Variants of an antibody Fv against the plastin-3 calponin-homology domain

The target is a calponin-homology domain of human plastin-3, an actin-bundling protein. Its sequence is: LSPEELLLRWANFHLENSGWQKINNFSADIKDSKAYFHLLNQIAPKGQKEGEPRIDINMSGFNETDDLKRAESMLQQADKLGCRQFVTPADVVSGNPKLNLAFVANLFNKYP

The site is a mostly helical surface with adjoining loops. The binder is an antibody Fv, which starts as: VH: QVQLVQSGAEVKKPGASVKVSCKASGYTFSVLFLNWMRQAPGQGLEWMGWILPIISGATYADKFQGRVTFTLDTSISTAYMELSRLRSDDTAVYYCARLPLYPTDPDYWGQGTLVTVSS VL: DVVMTQSPLSLPVTLGQPASISCRSSQSLRLGSGTNYLHWYLQKPGQSPQLLIYLASNRASGVPDRFSGSGSGTDFTLKISRVEAEDVGVYYCMQDVGILDTFGQGTKLEIK

Predicted structure:
């Protein structure tokens, strides 16, 4: 499997469980940050196991109408997970495939 | 401090394979892309592809697809580039590098490995 | 692949004089946010390449301010305001707008 195919299968597992639509790439399909909000909410620790922290993802930014502001809000949530690396809001909105792949790979690394 | 240390020079015959190692230290090996480049004598840099260690996933430039394989031994933080069916025009210095992903990251390059292919 | 074309390929310069290197890409390196995914590297004699300019116009850490980058889309320029002896080497532009990276052919800067 290519790196993109592997990470797409992982991300889509979580997106399906969240009730969001599947994505086909980490470029055009993530530019609005909406899939990323769902992914972050799905992978965030829920505090249900002994010693597990609870990290709440604030979904209020999901409804922001400006793409750059929505991406900034999403990355503030990723920061709670220690995963605000590799992309700026502009890189998300641009849909740069290599930088967005790195962002997702880091999420997978920390919250498999 | 980040270091990428490559294996030593090699001399090979056409049709053989070569495997160059790149040992990383001073950063989290599993997270960052590791790139492979080469530079033939008197020529420019040529990107060969990258590997993302956390998923052992690689992407190769079209020119090398089917001849090059990137692999890992994460227990010793080492990446490998293997190039098969060598031709004389594969003679080059081969580099591993961590190229910048985020705008403020510095790049880090290995010292290079000369591979000479001669009959 | 995105083809990167540099000119000139050989650039003899008098010490203290300005130098200018052009890089043209076969596809736009500017994505929707306005970010240009174009970088410049310098390979000094006997050394590995080093990053000089990232994202078209930003100097890497430790790079003197006599180096500047400009351009957008498909046309980019690296300028050296006053060439010094230590600036000798081969200059490469490189793009990472997608999954596959490519380098230009290189411009060899020499003191005449």
């Amino acid at each position: 499997l290519s790196p993109e195919e592997l990470l797409l299968r992982w991300a889509n597992f979580h997106l399906e469980n969240s009730g969001w639509q599947k994505i086909n790439n980490f470029s055009a399909d993530i530019k609005d940050s909406k899939a990323y909000f769902h992914l972050l909410n799905q992978i965030a620790p829920k505090g249900q196991k002994e010693g597990e922290p609870r990290i709440d993802i604030n979904m209020s930014g999901f409804n922001e109408t400006d793409d750059l502001k929505r991406a900034e809000s999403m990355l503030q949530q990723a920061d709670k997970l220690g995963c605000r690396q590799f992309v700026t809001p502009a890189d998300v909105v641009s849909g740069n495939p290599k930088l967005n792949l790195a962002f997702v790979a880091n999420l997978f690394n920390k919250y498999p | 401090q980040v270091q990428l240390v490559q294996s030593g020079a090699e001399v090979k015959k056409p049709g053989a394979s070569v495997k160059v190692s790149c040992k990383a230290s001073g950063y989290t090996f599993s997270v960052l892309f590791l790139n492979w480049m080469r530079q033939a004598p008197g020529q420019g840099l040529e990107w060969m592809g990258w590997i993302l260690p956390i998923i052992s996933g690689a992407t190769y430039a079209d020119k090398f697809q089917g001849r090059v394989t990137f692999t890992l031994d994460t227990s010793i933080s080492t990446a490998y580039m293997e190039l098969s069916r060598l031709r004389s025009d594969d003679t080059a210095v081969y580099y591993c590098a961590r190229l910048p992903l985020y705008p403020t990251d510095p790049d880090y390059w290995g010292q290079g490995t000369l591979v000479t292919v001669s009959s | 692949d995105v083809v990167m074309t540099q000119s000139p390929l050989s650039l003899p310069v008098t010490l203290g004089q300005p130098a200018s290197i052009s890089c043209r890409s076969s596809q736009s390196l500017r994505l929707g946010s306005g970010t240009n995914y174009l970088h410049w590297y310098l390979q000094k004699p006997g050394q590995s390449p080093q990053l000089l300019i990232y994202l078209a116009s930003n100097r890497a850490s430790g790079v003197p301010d006599r180096f500047s980058g400009s351009g957008s889309g498909t046309d980019f320029t690296l300028k050296i305001s006053r060439v010094e002896a230590e600036d000798v080497g081969v200059y490469y532009c490189m793009q990472d707008v997608g999954i596959l990276d490519t380098f230009g052919q290189g411009t060899k800067l020499e003191i005449k």

Numbering is sequential along each chain. Binder residues are marked VH or VL, and unmarked residues belong to the target. Nothing here has been measured: both the structures and the effects on binding come from a model that predicts structure.

At the outset, VH covers a largely hydrophobic face that includes P3, L7, F86, L99, L101 and F108. VL lies along the stretch from A90 to L99, where VL D101 forms a salt bridge with K98. Each variant is made from the incumbent, the best design so far.

The first variant changes T to M at VH position 59 and Y to K at VL position 37. Once these are in the sequence, affinity is predicted to be far lower. VL Y37 hydrogen-bonds to D91 and rests against N96 and L99, whereas VH T59 has no consistent contact. Losing the ring is the likelier cause, but the new complex is too uncertain to show what either replacement does.

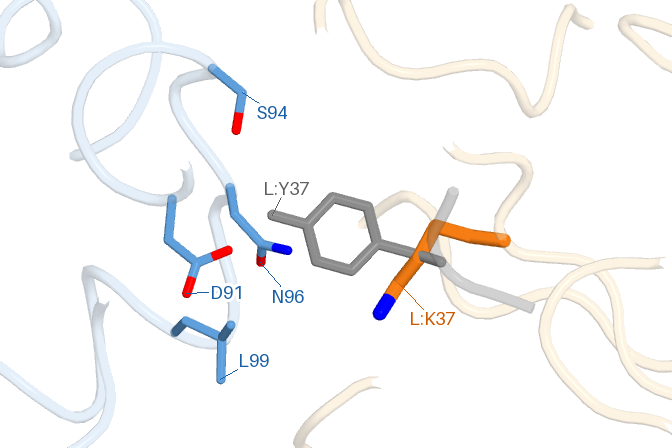
Y to K at VL position 37, with the old side chain gray, the new one orange, and target residues D91, S94, N96 and L99 blue. In every panel, a dashed line is a polar contact in that particular model; some don't hold up in repeat predictions, and the text doesn't count them.

Next come L to G at VH position 101, Y to G at VH position 102 and L to D at VL position 31. Judged against the incumbent, they confer diminished predicted binding. The two VH side chains normally cover F86 and its neighbours, and VL L31 lies against S94 and N96. No reliable pose emerges, but stripping away so much hydrophobic surface plausibly explains the loss.

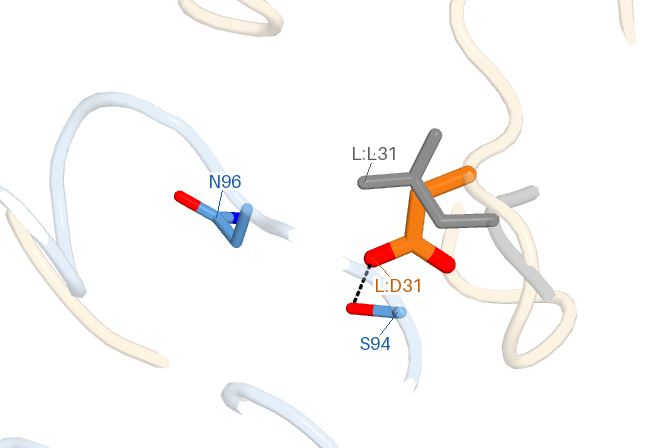
L to D at VL position 31, with S94 and N96.

The variant with V to Q at VH position 31 and V to A at VL position 97 is a stronger predicted binder and becomes the incumbent. Both sites are peripheral. VH V31 grazes F86, N106 and N109, and the glutamine makes no lasting contact; VL A97 skims N96 and P97 as the valine does. VL S33 picks up V93, but the contacts do little to explain the gain.

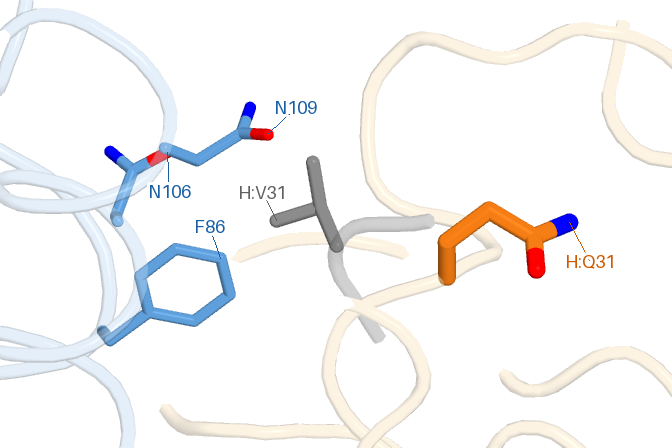
V to Q at VH position 31, near F86, N106 and N109.

With W to N at VH position 50, S to Y at VL position 33 and I to Y at VL position 99, the modelled interface binds worse. The asparagine gives up the tryptophan's packing on P3 and L101. VL Y33 reaches L68 but forfeits the serine's hydrogen bonds to the A90 backbone and S94. These losses may outweigh the wider reach of VL Y99, which adds E4, K98 and L101 to the isoleucine's P97.

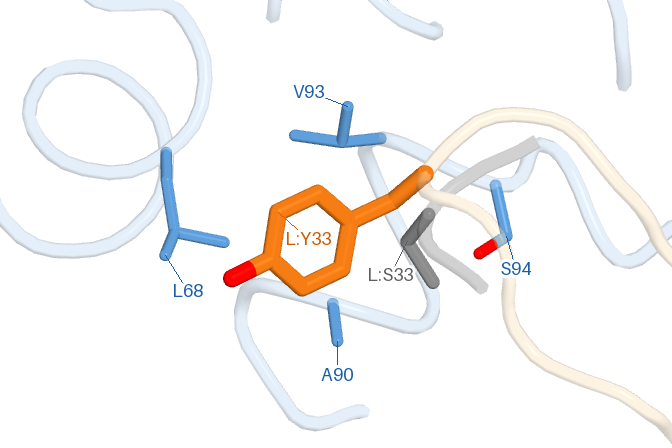
S to Y at VL position 33, among L68, A90, V93 and S94.

Once I to L at VH position 54, A to S at VL position 97 and I to Y at VL position 99 are in place, computed affinity is higher, and all three are carried forward. VH L54 keeps A105 and N109 and trades F108 for F86 and N106. VL Y99 extends from P97 across K98 and L101 and hydrogen-bonds to E4, while VL S97 stays marginal. Broader coverage by the leucine and tyrosine is a reasonable explanation, though their shares cannot be separated.

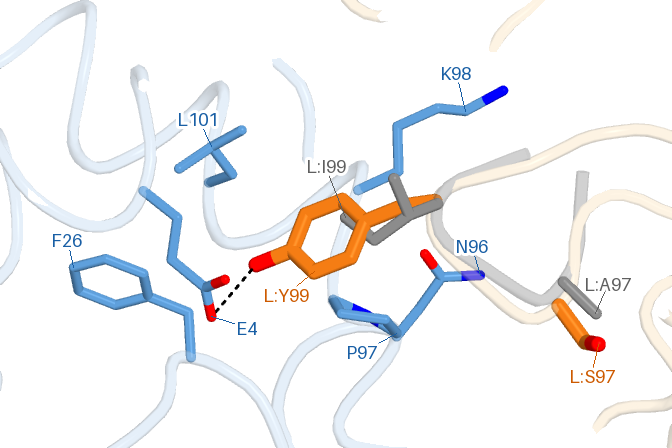
I to Y at VL position 99 and A to S at VL position 97, with E4, N96, P97, K98 and L101.

Against this incumbent, G to N at VL position 32, Y to W at VL position 99 and D to E at VL position 101 are expected to diminish binding. VL N32 gains a hydrogen bond to the V93 backbone, and VL E101 keeps the K98 salt bridge. The tryptophan covers the same residues as the tyrosine, without the bond to E4. VH W50 loses L101 and VH I55 loses F108, so the larger side chains may shift how the Fv sits.

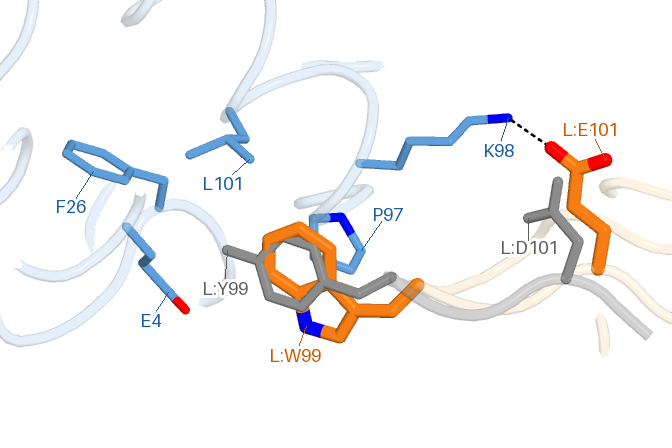
Y to W at VL position 99 and D to E at VL position 101, with E4, P97, K98 and L101.

The variant carrying L to E at VH position 101 and Y to L at VL position 99 is modelled as a weaker binder. The glutamate hydrogen-bonds to the F86 backbone but leaves L99, and VL L99 retains only P97 and K98. Putting a charge on a hydrophobic patch may be costly, although neither mutation is tested alone.

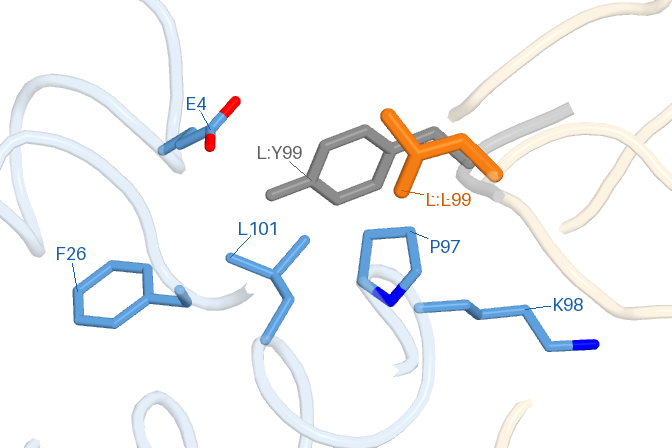
Y to L at VL position 99, beside E4, P97, K98 and L101.

For D to G at VL position 96 with G to M at VL position 98, the interface is predicted to bind about the same, and the incumbent stays. VL position 96 bonds to N96 through its backbone, which glycine can do equally well. The methionine only brushes P97 and K98, like the glycine it replaces. Neither side chain seems to contribute much.

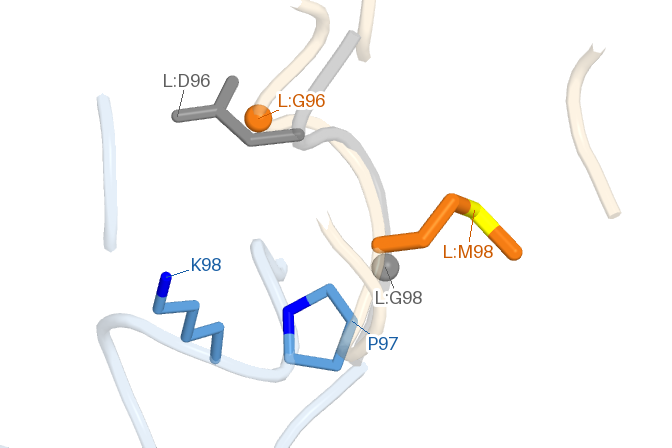
D to G at VL position 96 and G to M at VL position 98, near P97 and K98.

With Q to L at VH position 31, I to L at VH position 55 and S to M at VL position 33 in the sequence, predicted affinity falls steeply. VH L31 gains packing on F86, but VH L55, branched differently from isoleucine, loses F108. VL M33 lies against L68 and V93, abandoning A90, S94 and the serine's hydrogen bonds. Poorer fit at two separate parts of the site could account for the drop.

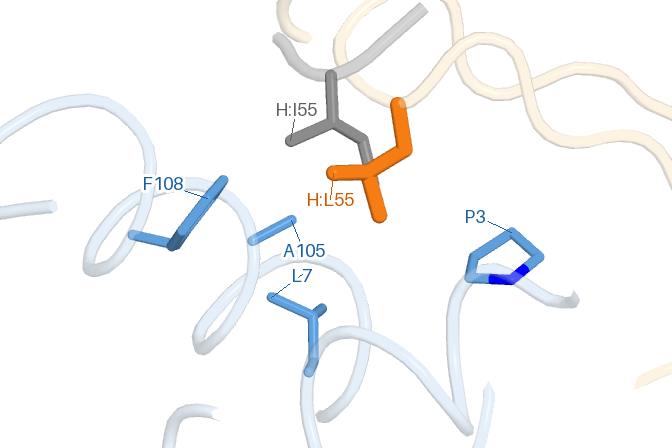
I to L at VH position 55, with P3, L7, A105 and F108.

Taken together, W to E at VH position 50, S to E at VL position 33 and Y to L at VL position 99 confer greatly diminished binding in the model. VH E50 forms a salt bridge with K98, but neither it nor VL L99 reaches L101 as the aromatic rings do. VL E33 loses the serine's hydrogen bonds and approaches the acidic D67. Repulsion and lost packing probably outweigh the new ion pair.

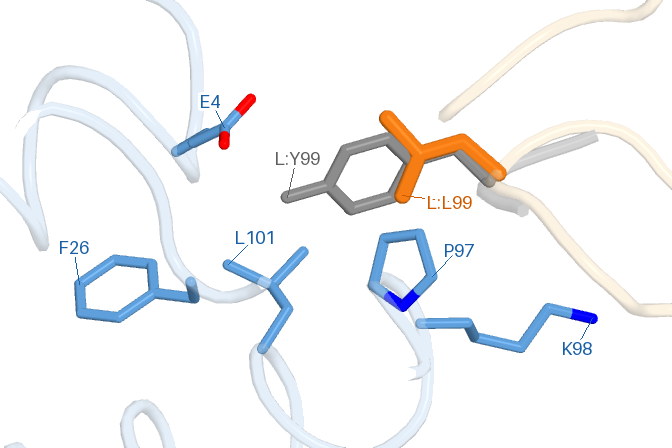
Y to L at VL position 99, shown with E4, F26, P97, K98 and L101.

A variant combining I to E at VH position 55, L to Q at VL position 31 and D to W at VL position 101 is a far weaker predicted binder. The Fv docks differently: VL Q31 leaves S94 and N96 for R84, VL W101 lies on F86, and VH E55 finds no stable partner. Removing both the hydrophobic contact around L7 and the K98 salt bridge may leave too little to hold the original orientation.

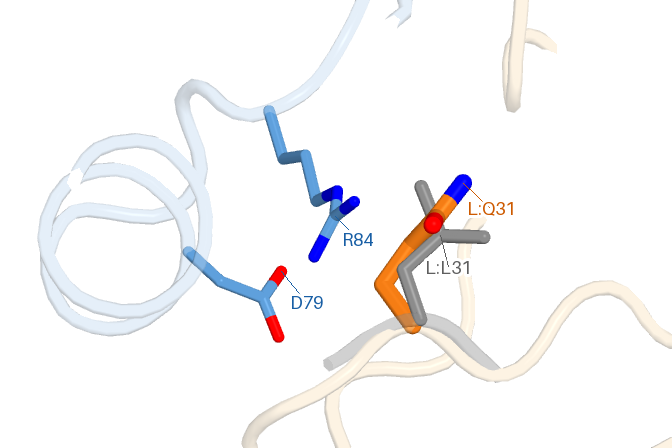
L to Q at VL position 31, with the old binder laid onto the new pose, near D79 and R84.

With L to D at VL position 31, S to L at VL position 97 and Y to L at VL position 99, the computed interface probably binds worse. The aspartate only grazes S94, where leucine covers S94 and N96. VL L97 remains peripheral, and VL L99 loses L101 and the hydrogen bond to E4. Thinner packing would fit a loss, but the result is uncertain.

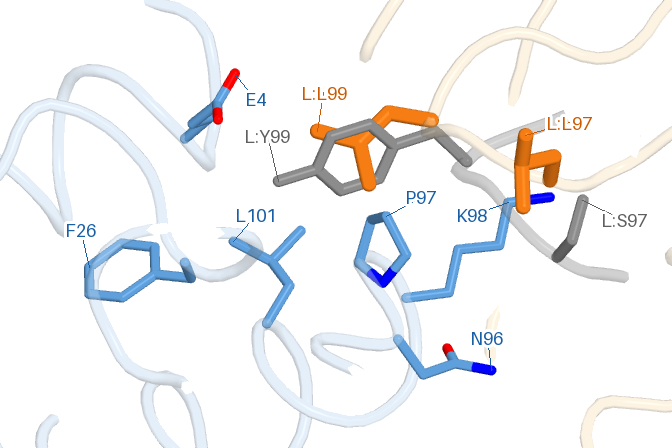
Y to L at VL position 99 and S to L at VL position 97, with E4, N96, P97, K98 and L101.

Once Q to G at VH position 31, S to L at VL position 33 and Y to L at VL position 99 are introduced, affinity is expected to be higher, and this becomes the incumbent. VH G31 stays at the margin. VL L33 loses the serine's hydrogen bonds yet keeps A90, V93 and S94, which tyrosine, methionine and glutamate there do not all preserve as a set. VL L99 now touches E4, P97, K98 and L101, so its reach appears to depend on context. New hydrogen bonds join VH Y102 to the F86 backbone, VL Y37 to N96, and the backbones of VL G32 and S94. The gain belongs to the combination, and suggests that the bonds made by VL S33 and VL Y99 are dispensable when their packing survives.

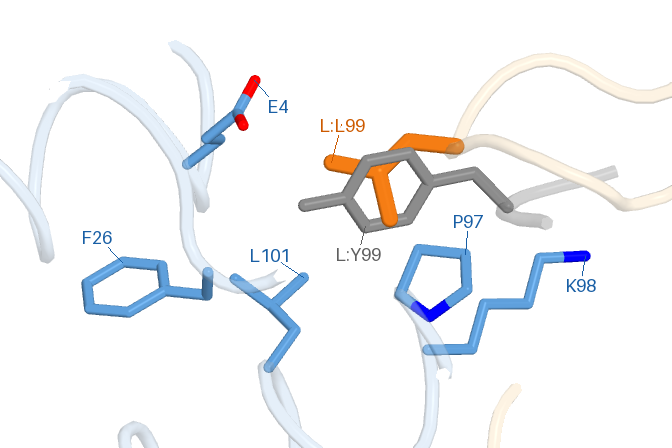
Y to L at VL position 99, among E4, F26, P97, K98 and L101.

For I to Y at VH position 55 with L to Y at VH position 101, the interface is predicted to bind far worse. VH Y55 keeps P3 and A105 but loses L7 and F108, while VH Y101 exchanges K98 for F86. VH F33 and VH W50 both come away from L101, suggesting that the added bulk displaces neighbouring contacts.

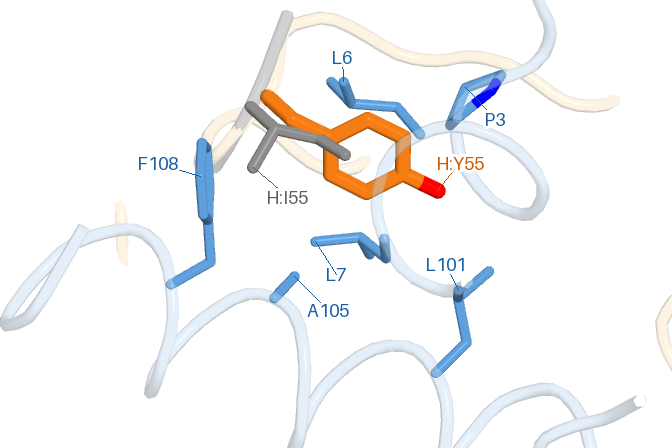
I to Y at VH position 55, with P3, L6, L7, L101, A105 and F108.

Relative to the incumbent, F to Q at VH position 33, L to Y at VH position 101 and G to Y at VL position 98 confer weaker computed binding. The glutamine bonds to the K98 backbone but loses the phenylalanine's contact with L101. VH Y101 keeps only L99, and VL Y98 hardly engages the target. VH L54 also leaves F86 and A105, so one polar bond seems a poor return for the lost packing.

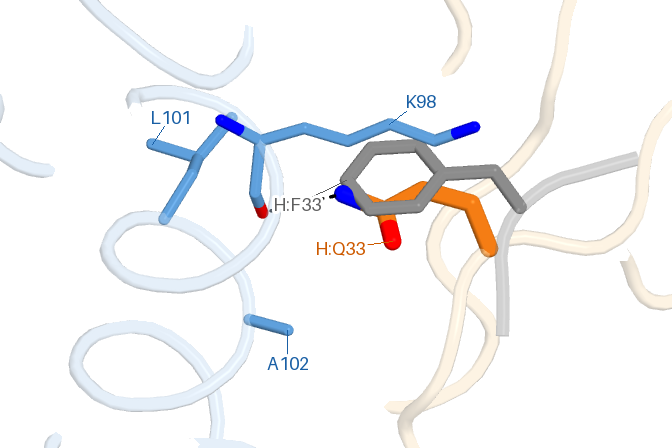
F to Q at VH position 33, beside K98, L101 and A102.

The variant with L to S at VH position 52 and Y to V at VH position 102 is a weaker binder by prediction. The serine gives up only a glancing contact with A105. The valine scarcely reaches L99 and loses both the packing and the hydrogen bond at F86, which makes it the likelier cause.

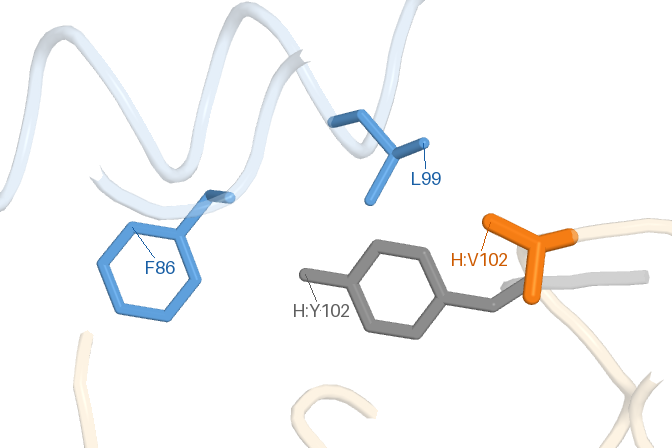
Y to V at VH position 102, with F86 and L99.

The best design overall differs from the start at VH G31, VH L54, VL L33, VL S97 and VL L99. It is predicted to bind far better than the start, with a confidently modelled interface. Its sequence is: VH: QVQLVQSGAEVKKPGASVKVSCKASGYTFSGLFLNWMRQAPGQGLEWMGWILPLISGATYADKFQGRVTFTLDTSISTAYMELSRLRSDDTAVYYCARLPLYPTDPDYWGQGTLVTVSS VL: DVVMTQSPLSLPVTLGQPASISCRSSQSLRLGLGTNYLHWYLQKPGQSPQLLIYLASNRASGVPDRFSGSGSGTDFTLKISRVEAEDVGVYYCMQDSGLLDTFGQGTKLEIK

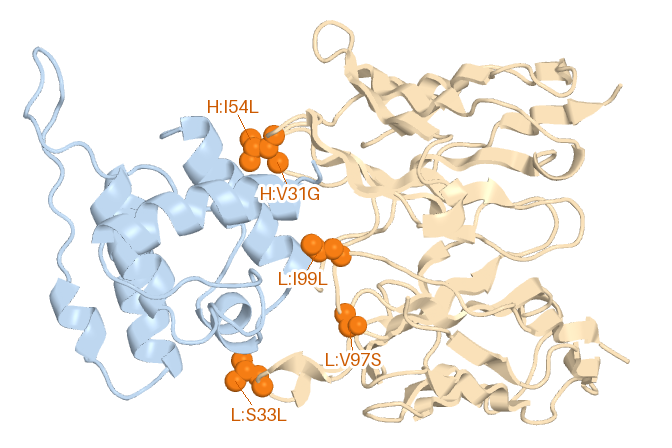
The final complex, with the target pale blue, the binder pale orange, and side chains that differ from the start as orange spheres.

The predictions favor well-fitted hydrophobic side chains supported by a few polar contacts. In VH, that means aromatics at positions 33 and 50 against target L101, leucine at 54 near F86 and A105, isoleucine at 55 against L7 and F108, leucine at 101 on target L99, and tyrosine at 102 on F86. In VL, they favor leucine at 33 across A90, V93 and S94, tyrosine at 37 against N96, leucine or tyrosine at 99 where the context lets it span E4, P97, K98 and L101, and aspartate at 101 opposite K98.

Because mutations come in groups, these preferences are inferences. The variants with weaker predicted binding suggest avoiding charges in place of hydrophobic contacts, an acid near D67, tyrosine at VH position 55 or 101, and the removal of aromatic rings from the VH contacts, even in exchange for a hydrogen bond or salt bridge.